# Swapping side chains on an arginase minibinder

The target is arginase from Staphylococcaceae: MSFEIDLIGATTAFGQGKPGVTFGPDALRMAGIVEMLEQNGHTVTDVGNIIGNYPHNFTKQNIKVTDDLKNLDEVRDYSEALAKATSSSVENNKFPLTIGGDHSLALGSLSGIAPHYDNLGVIWFDAHGDLNTAETSPSGNIHGMILAELLGVGNDKLTSVNGFNAKLKFENVVLIGIRDLDDGEKELIKEKNILTFSMSDVRILGLNEILNRTLKHLEHTDGLHLSFDVDSIDPMEVKGTGTKVPGGLFTSEVIMFMEELSKTNKLTSMDLVEVNPLLDEENKTAETAVHVTEYLFGKRTK

The starting design is a 75-residue minibinder: MKKKKRTIFVIAPVKNKKELRKKVKRVLKKRGIKLLKIQGIQYDEEKGEAAAFVAVEGYSKAEAREIKEELKKDE

This is the structural model for those sequences.
């Protein structure tokens, strides 16, 4: 299956406190993401980097706290701008591939994508749940709350991005690779019955069985979005990311998952997030991300 | 026989983006290293620094480290 892809750069670091993720989109471009997609038969339009109203610096910067949230206005502003770009992509029958940037960009990307579907399925491929609220968060960093905000839980300024609330339904989200949950996140998962596959589940079942269960769970959806956080991969293999948690996925496992997902022809949009070149060596994390992603877009091991 | 192509992430003290381009070109020319591309230039006005991805040909890993260190120095 070939796609008409809009490559959308989300140069945002507002959802977390470490500099460097603003370079993630260009790190992925330099790692050959456009060339990889074209070599696999896709048409790519690189729409550039989305510019919000607030500047970034790549050094440590002041953090503004509003309602116990770090950089609330900045995340909201950036999310509104990004939502316009992803919405336009879907309106033109293209595949929005958003490259980031910290995971808070998902508020923007999915706020633009979700309205175009009756039931958008989402695979949240991440070490973290991103299901905190201001009340449950230990840090106040919005990148750890963004899935809750997309589900309509949290601060009204964020849940209402793009003019409406509850972008995603709880039953349409599947978490995979989870190994770092706060107590408030565990409570929300239990309360809302959010399908979650921890790293323990990965070791018992294998990613192929988890994919099969995920696809069955999401069989009623009319779109499928992959939110791929590179911190889902073990820190021994991915060093250029800000919130490392040991005991993660190996690239060989991710490749198998990407290849099997690709064969379903169900994927309609994707975010690739949390690449941080300031924490990396010679762009290796972006190169790994492009390498594993190539299997999602047509490369095969056999 | 075959020259290595590498992408390095560089940070340098400069007054603007144009100075980063000039400094990168000067350091690479001095070392006999072919510049292929500079991309993703960002400038931090508060610190007086710029950062970019630099694609080069004809250098080793040891030279990559030396280039990054030379670029970090004030002129």
């Amino acid at each position: 299956m070939s796609f008409e892809i809009d490559l959308i750069g989300a140069t945002t670091a507002f959802g977390q406190g470490k500099p460097g993720v603003t370079f993630g989109p260009d790190a992925l471009r330099m790692a050959g993401i456009v060339e990889m997609l074209e070599q696999n038969g896709h048409t790519v339009t690189d729409v550039g980097n989305i510019i919000g109203n607030y500047p970034h610096n790549f050094t440590k910067q002041n953090i503004k706290v509003t309602d116990d949230l770090k950089n609330l206005d900045e995340v909201r502003d950036y999310s509104e701008a990004l939502a316009k770009a992803t919405s336009s992509s879907v309106e033109n029958n293209k595949f929005p591939l958003t490259i980031g940037g910290d995971h808070s960009l998902a508020l923007g990307s999915l706020s633009g994508i979700a309205p175009h579907y009756d039931n958008l399925g989402v695979i949240w491929f991440d070490a973290h749940g991103d299901l905190n609220t201001a009340e449950t968060s230990p840090s106040g960093n919005i990148h750890g709350m963004i899935l809750a905000e997309l589900l309509g839980v949290g601060n009204d300024k964020l849940t209402s991005v793009n003019g409406f609330n509850a972008k995603l339904k709880f039953e349409n989200v599947v978490l995979i690779g989870i190994r770092d949950l706060d107590d408030g996140e565990k409570e929300l998962i239990k309360e809302k019955n959010i399908l979650t596959f921890s790293m323990s589940d990965v070791r018992i079942l294998g990613l192929n069985e988890i994919l099969n269960r995920t696809l069955k769970h999401l069989e009623h959806t009319d779109g499928l979005h992959l939110s791929f956080d590179v911190d889902s991969i073990d820190p021994m293999e991915v060093k250029g990311t800000g919130t490392k948690v040991p005991g993660g996925l190996f690239t060989s496992e991710v490749i198998m998952f990407m290849e099997e997902l690709s064969k379903t022809n169900k994927l309609t949009s994707m975010d690739l997030v949390e690449v941080n070149p300031l924490l990396d060596e010679e762009n290796k994390t972006a190169e790994t991300a492009v390498h594993v992603t190539e299997y999602l877009f047509g490369k095969r091991t056999k | 026989m075959k020259k290595k192509k590498r992408t390095i992430f560089v940070i340098a003290p400069v007054k603007n983006k144009k100075e980063l381009r000039k400094k990168v070109k000067r350091v690479l020319k001095k070392r006999g290293i072919k510049l292929l591309k500079i991309q993703g230039i960002q400038y931090d006005e508060e610190k007086g620094e710029a950062a970019a991805f630099v694609a080069v040909e004809g250098y080793s890993k040891a030279e990559a480290r030396e280039i990054k260190e030379e670029l970090k120095k004030d002129e």

Every structure and binding effect here is a computer prediction, not a measurement.

## The binder's sheet against target Thr22, Phe23 and Met30

Step 1 is Q42I, on the binder's third strand. Gln42 lies against the target's Phe23 and Phe58 and hydrogen-bonds to both the backbone and side chain of Thr22. The predicted effect is unfavorable for binding, so the starting sequence remains the working design. Ile42 still reaches both aromatic rings, but its side chain cannot form hydrogen bonds, and losing the link to Thr22 is the likely cost.

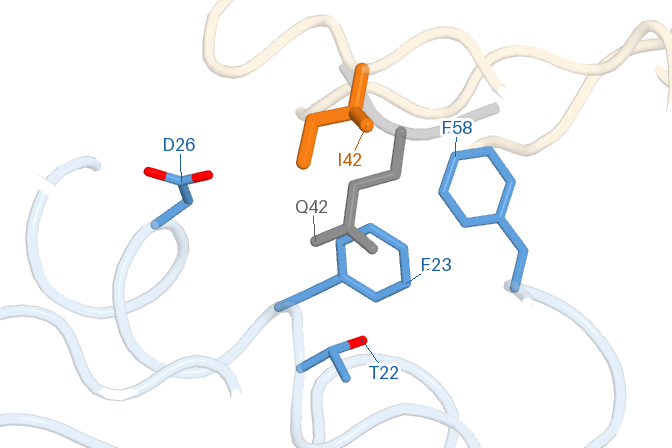
Q42I is shown with the old side chain in gray, the new one in orange, and target Thr22, Phe23, Asp26 and Phe58 in blue. Only one of the repeated predictions is pictured each time, with dashes for its possible hydrogen bonds; the text goes by what most predictions agree on, which may be fewer bonds.

Step 2 is Q39V, on the second strand, where Gln39 rests on target Met30. The expected consequence is preserved binding, and the swap is not kept. Val39 also meets Met30, which suggests that a small nonpolar side chain is enough for this contact.

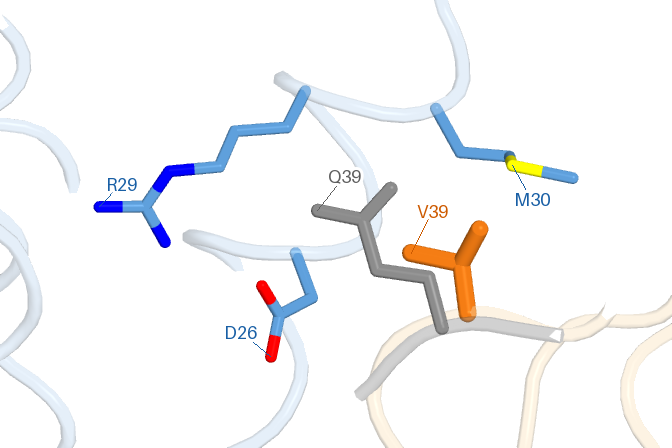
Q39V is shown beside target Asp26, Arg29 and Met30.

Step 3 combines Q42M and F53R. Gln42 holds target Thr22, Phe23 and Phe58, while Phe53, on the fourth strand, sits among target Phe23, Asp26, Ala27, Met30 and Pro277. The pair is predicted to be affinity-reducing and is dropped. The variant cannot be placed reliably on the target. Putting a charge into a largely nonpolar patch could be responsible, as could losing the hydrogen bonds at position 42, and this step cannot separate the two.

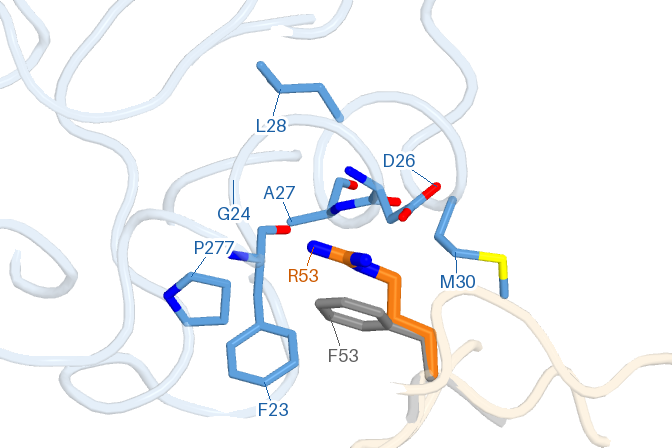
F53R is laid onto the earlier design's pose, near target Phe23, Asp26, Ala27, Met30 and Pro277.

Step 4 is Y43R, on the third strand, where Tyr43 only grazes target Phe58. The computed effect is neutral for binding, so tyrosine stays. Arg43 is just as marginal a neighbor of Phe58, probably leaving its chemistry little influence. A hydrogen bond appears between binder Glu46 and target Asn57, as it also does in step 2, without evident benefit.

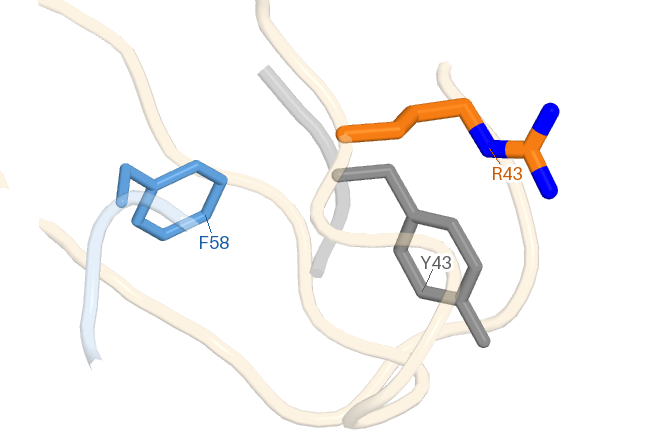
Y43R is shown with target Phe58.

Step 5 is F9L, on the first strand. Phe9 nestles against target Phe23, Pro277 and Leu278. The modelled consequence is preserved binding, and the working design is unchanged. Leu9 reaches the same residues, so this patch seems to need nonpolar bulk without requiring an aromatic ring.

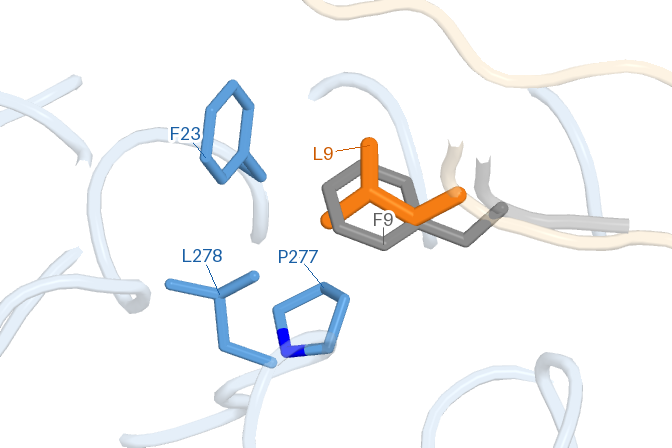
F9L is shown against target Phe23, Pro277 and Leu278.

Step 6, Q42Y, returns to the glutamine that touches target Thr22, Phe23 and Phe58. The prediction marks it affinity-neutral, and it is not adopted. Tyr42 keeps both aromatic contacts and hydrogen-bonds to target Asp26 instead of Thr22. That replacement bond may be why tyrosine is tolerated where isoleucine is not.

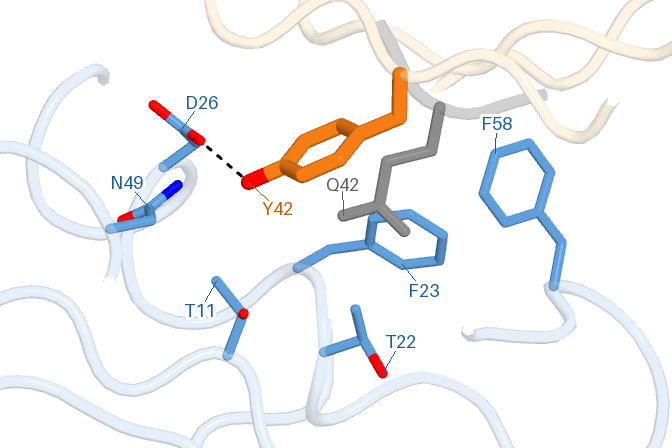
Q42Y is shown among target residues including Thr22, Phe23, Asp26 and Phe58.

Step 7 pairs F9L with Q39R. Phe9 covers target Phe23, Pro277 and Leu278, and Gln39 touches Met30. The predicted effect is neutral for binding, so neither swap is carried forward. Leu9 again keeps its neighbors, while Arg39 lies along target Met30 and Arg29. The added contact may offset the repulsion between the two arginines, or water may screen their charges.

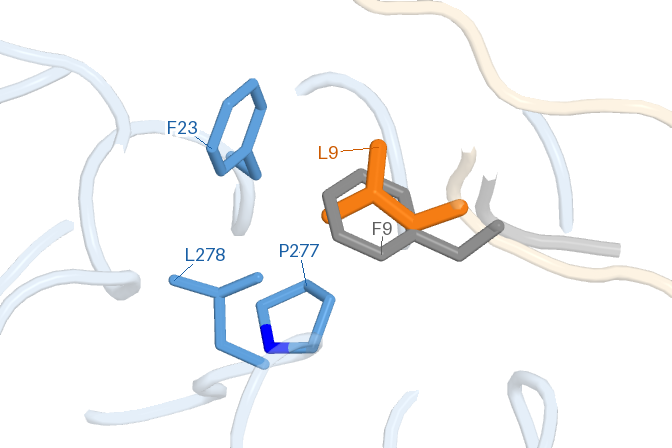
The F9L half of the pair is shown with target Phe23, Pro277 and Leu278.

## Around the target's Phe58 and Thr59 loop

Step 8 is K47T, in a binder loop where Lys47 leans on target Thr59. The predicted consequence is strengthened binding, and K47T enters the working design. Thr47 itself makes no lasting contact with the target. Binder Asp44 gains a hydrogen bond to the backbone of target Phe58, while Gln42 loses its bond to the Thr22 backbone. The benefit may be indirect, with the shorter side chain letting the loop settle differently.

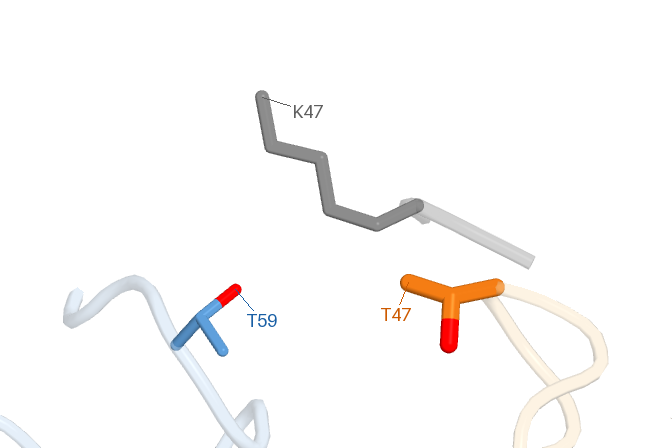
K47T is shown near target Thr59.

Step 9 is Q42R. In the working design, Gln42 lies against target Phe23 and Phe58 and now hydrogen-bonds to Asp26. The swap is computed to be affinity-enhancing and is kept alongside K47T. Arg42 retains both ring contacts and bonds to the backbone of target Thr22, although binder Asp44 gives up its new backbone bond. Arginine plausibly fits because its long hydrocarbon stem can lie on the rings while its tip donates a hydrogen bond.

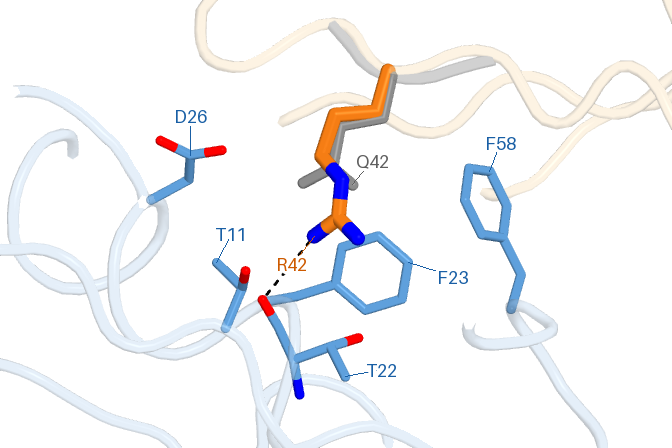
Q42R is shown with target Thr11, Thr22, Phe23, Asp26 and Phe58.

Step 10 is I11P, on the first strand, where Ile11 contacts target Phe23, Phe58 and Thr59. The predicted effect is strongly unfavorable for binding, and isoleucine stays. No dependable bound arrangement emerges for the variant. Proline lacks a backbone amide hydrogen and restricts the chain's angles, so it probably distorts the strand as well as removing a useful nonpolar side chain.

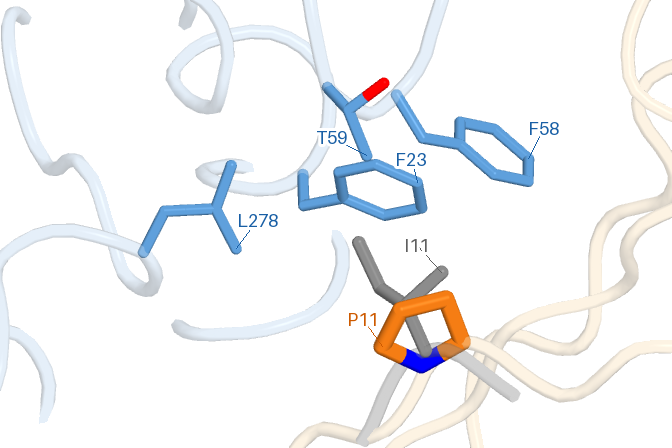
I11P is shown with target Phe23, Phe58, Thr59 and Leu278.

## The target stretch from Pro277 to Asn283

Step 11 is F9P, at the first-strand residue facing target Phe23, Pro277 and Leu278. The expected consequence is greatly weakened binding, and the swap is discarded. Here too, the binder's placement becomes uncertain. Since leucine is tolerated at this position, damage to the strand or loss of nonpolar bulk is a likelier cause than loss of aromatic character.

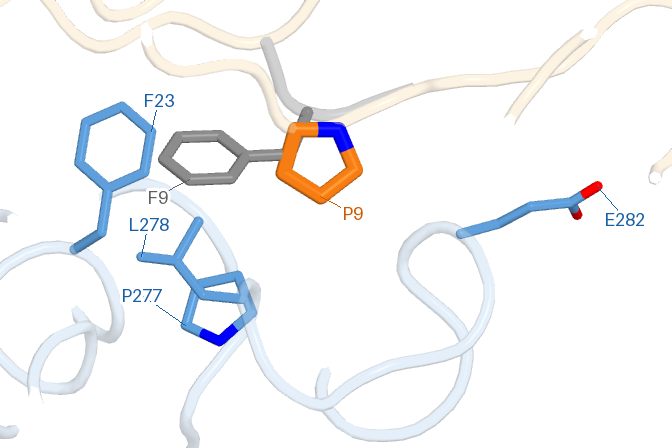
F9P is shown with target Phe23, Pro277, Leu278 and Glu282.

Step 12 is Y59E, at a binder loop tyrosine with no persistent target contact. It is predicted to be affinity-enhancing and joins the working design. Glu59 has no regular partner on the target either, but binder Arg65 gains a salt bridge to target Glu281. That bridge may explain the gain, though the contacts do not show how the swap brings it about.

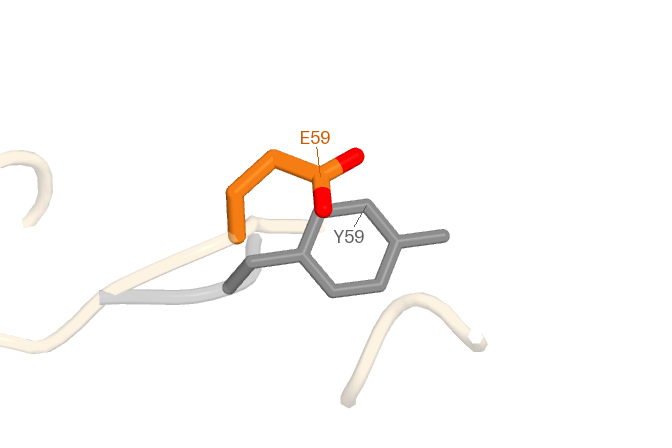
Y59E is shown with no target residue near enough to draw.

Step 13 combines R6Q and A55F. Arg6, on the first strand, forms a salt bridge with target Glu282, and Ala55, on the fourth, just brushes Met30. The modelled effect is unfavorable for binding, so both are dropped. Gln6 still touches Glu282 but cannot pair with its charge. Phe55 settles on Met30, while binder Thr7 and Lys37 lose contact with that methionine and Arg42 loses its bond to the Thr22 backbone. The missing salt bridge, crowding by the new ring, or both could be responsible, despite a new hydrogen bond from binder Glu49 to target Thr59.

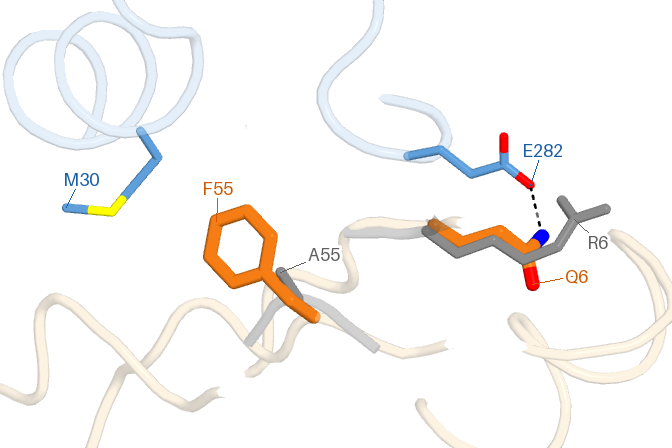
R6Q and A55F are shown with target Met30 and Glu282.

## The target's helical face from Asp26 to Glu35

Step 14 combines T7V and K72E. Thr7, on the first strand, touches target Met30 and Asn283, while Lys72, in the second helix, has no stable target contact. The computed consequence is strengthened binding, and both swaps are kept. Val7 has the same neighbors as threonine, and Glu72 stays out of regular contact. Elsewhere, binder Lys37 gains a salt bridge to target Glu35 and Gln39 gains a hydrogen bond to Asp26, while some packing is lost, including binder Ile11 against target Phe23. Valine may suit the nonpolar methionine better, and glutamate reduces the binder's positive charge, but neither swap can be credited alone.

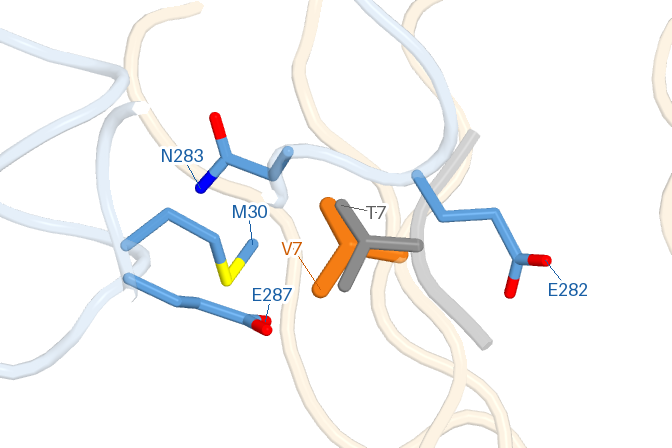
T7V is shown with target Met30, Glu282, Asn283 and Glu287.

Step 15 is K37L, on the second strand. Lys37 runs along target Met30 and pairs with Glu35. The prediction classes the swap as affinity-reducing, so lysine stays. Leu37 keeps the Met30 contact but cannot form the salt bridge, which is the likely cost. Binder Gln39 also lets go of target Asp26.

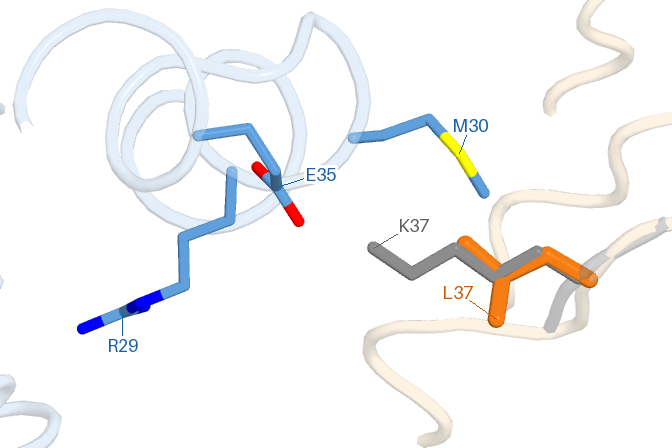
K37L is shown with target Arg29, Met30 and Glu35.

Step 16 is Q39I. Gln39 now touches target Asp26, Arg29 and Met30, with a hydrogen bond to Asp26. The predicted effect is neutral for binding, and glutamine is retained. Ile39 keeps Arg29 and Met30 but loses Asp26. That hydrogen bond therefore looks replaceable, which points to the salt bridge as the more important loss in step 15.

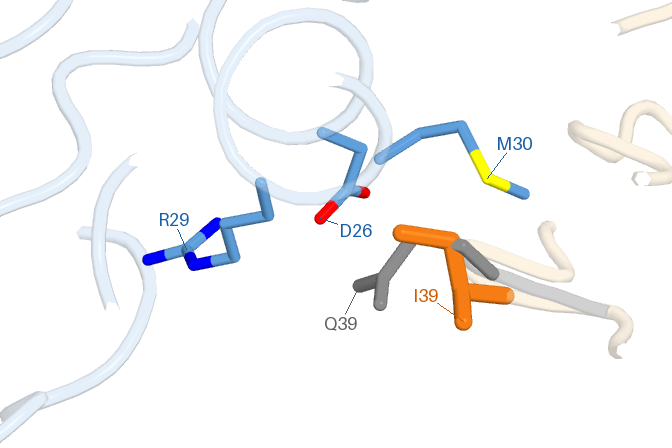
Q39I is shown with target Asp26, Arg29 and Met30.

## The interface as a whole

The best design carries T7V, Q42R, K47T, Y59E and K72E, and its predicted binding is far better than that of the start, with a confidently modelled interface.

Its sequence is: MKKKKRVIFVIAPVKNKKELRKKVKRVLKKRGIKLLKIQGIRYDEETGEAAAFVAVEGESKAEAREIKEELEKDE

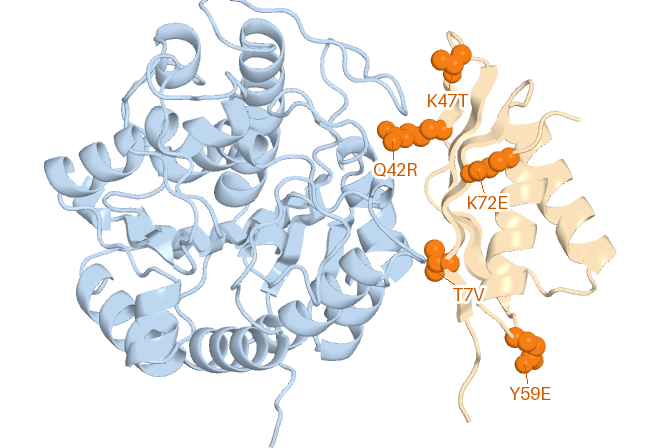
The final complex is shown with the target in pale blue, the binder in pale orange, and side chains that differ from the start as orange spheres.

The predictions favor an intact sheet that presents a nonpolar center to target Phe23, Met30, Phe58, Pro277 and Leu278. Binder Phe53 makes broad contact there, supported by Val7, Phe9, Ile11, Ala51 and Ala55, and leucine serves about as well as phenylalanine at position 9. At position 42 they favor a side chain that both lies on the target's aromatic rings and forms a hydrogen bond, with arginine the best of those tried.

Around that center, the favored design pairs binder Lys37 with target Glu35 and binder Arg6 with target Glu282, though only Lys37 is tested on its own. Binder positions 39 and 43 tolerate the swaps tried. Threonine at 47 and glutamate at 59 improve predicted binding without steadily touching the target, so the binder's loops deserve attention too.

Above all, the predictions argue against proline at positions 9 and 11 of the first strand. They also disfavor purely nonpolar replacements at 37 and 42. Arginine at 53, phenylalanine at 55 and loss of the charge at 6 are suspect as well, although each appears only alongside another swap.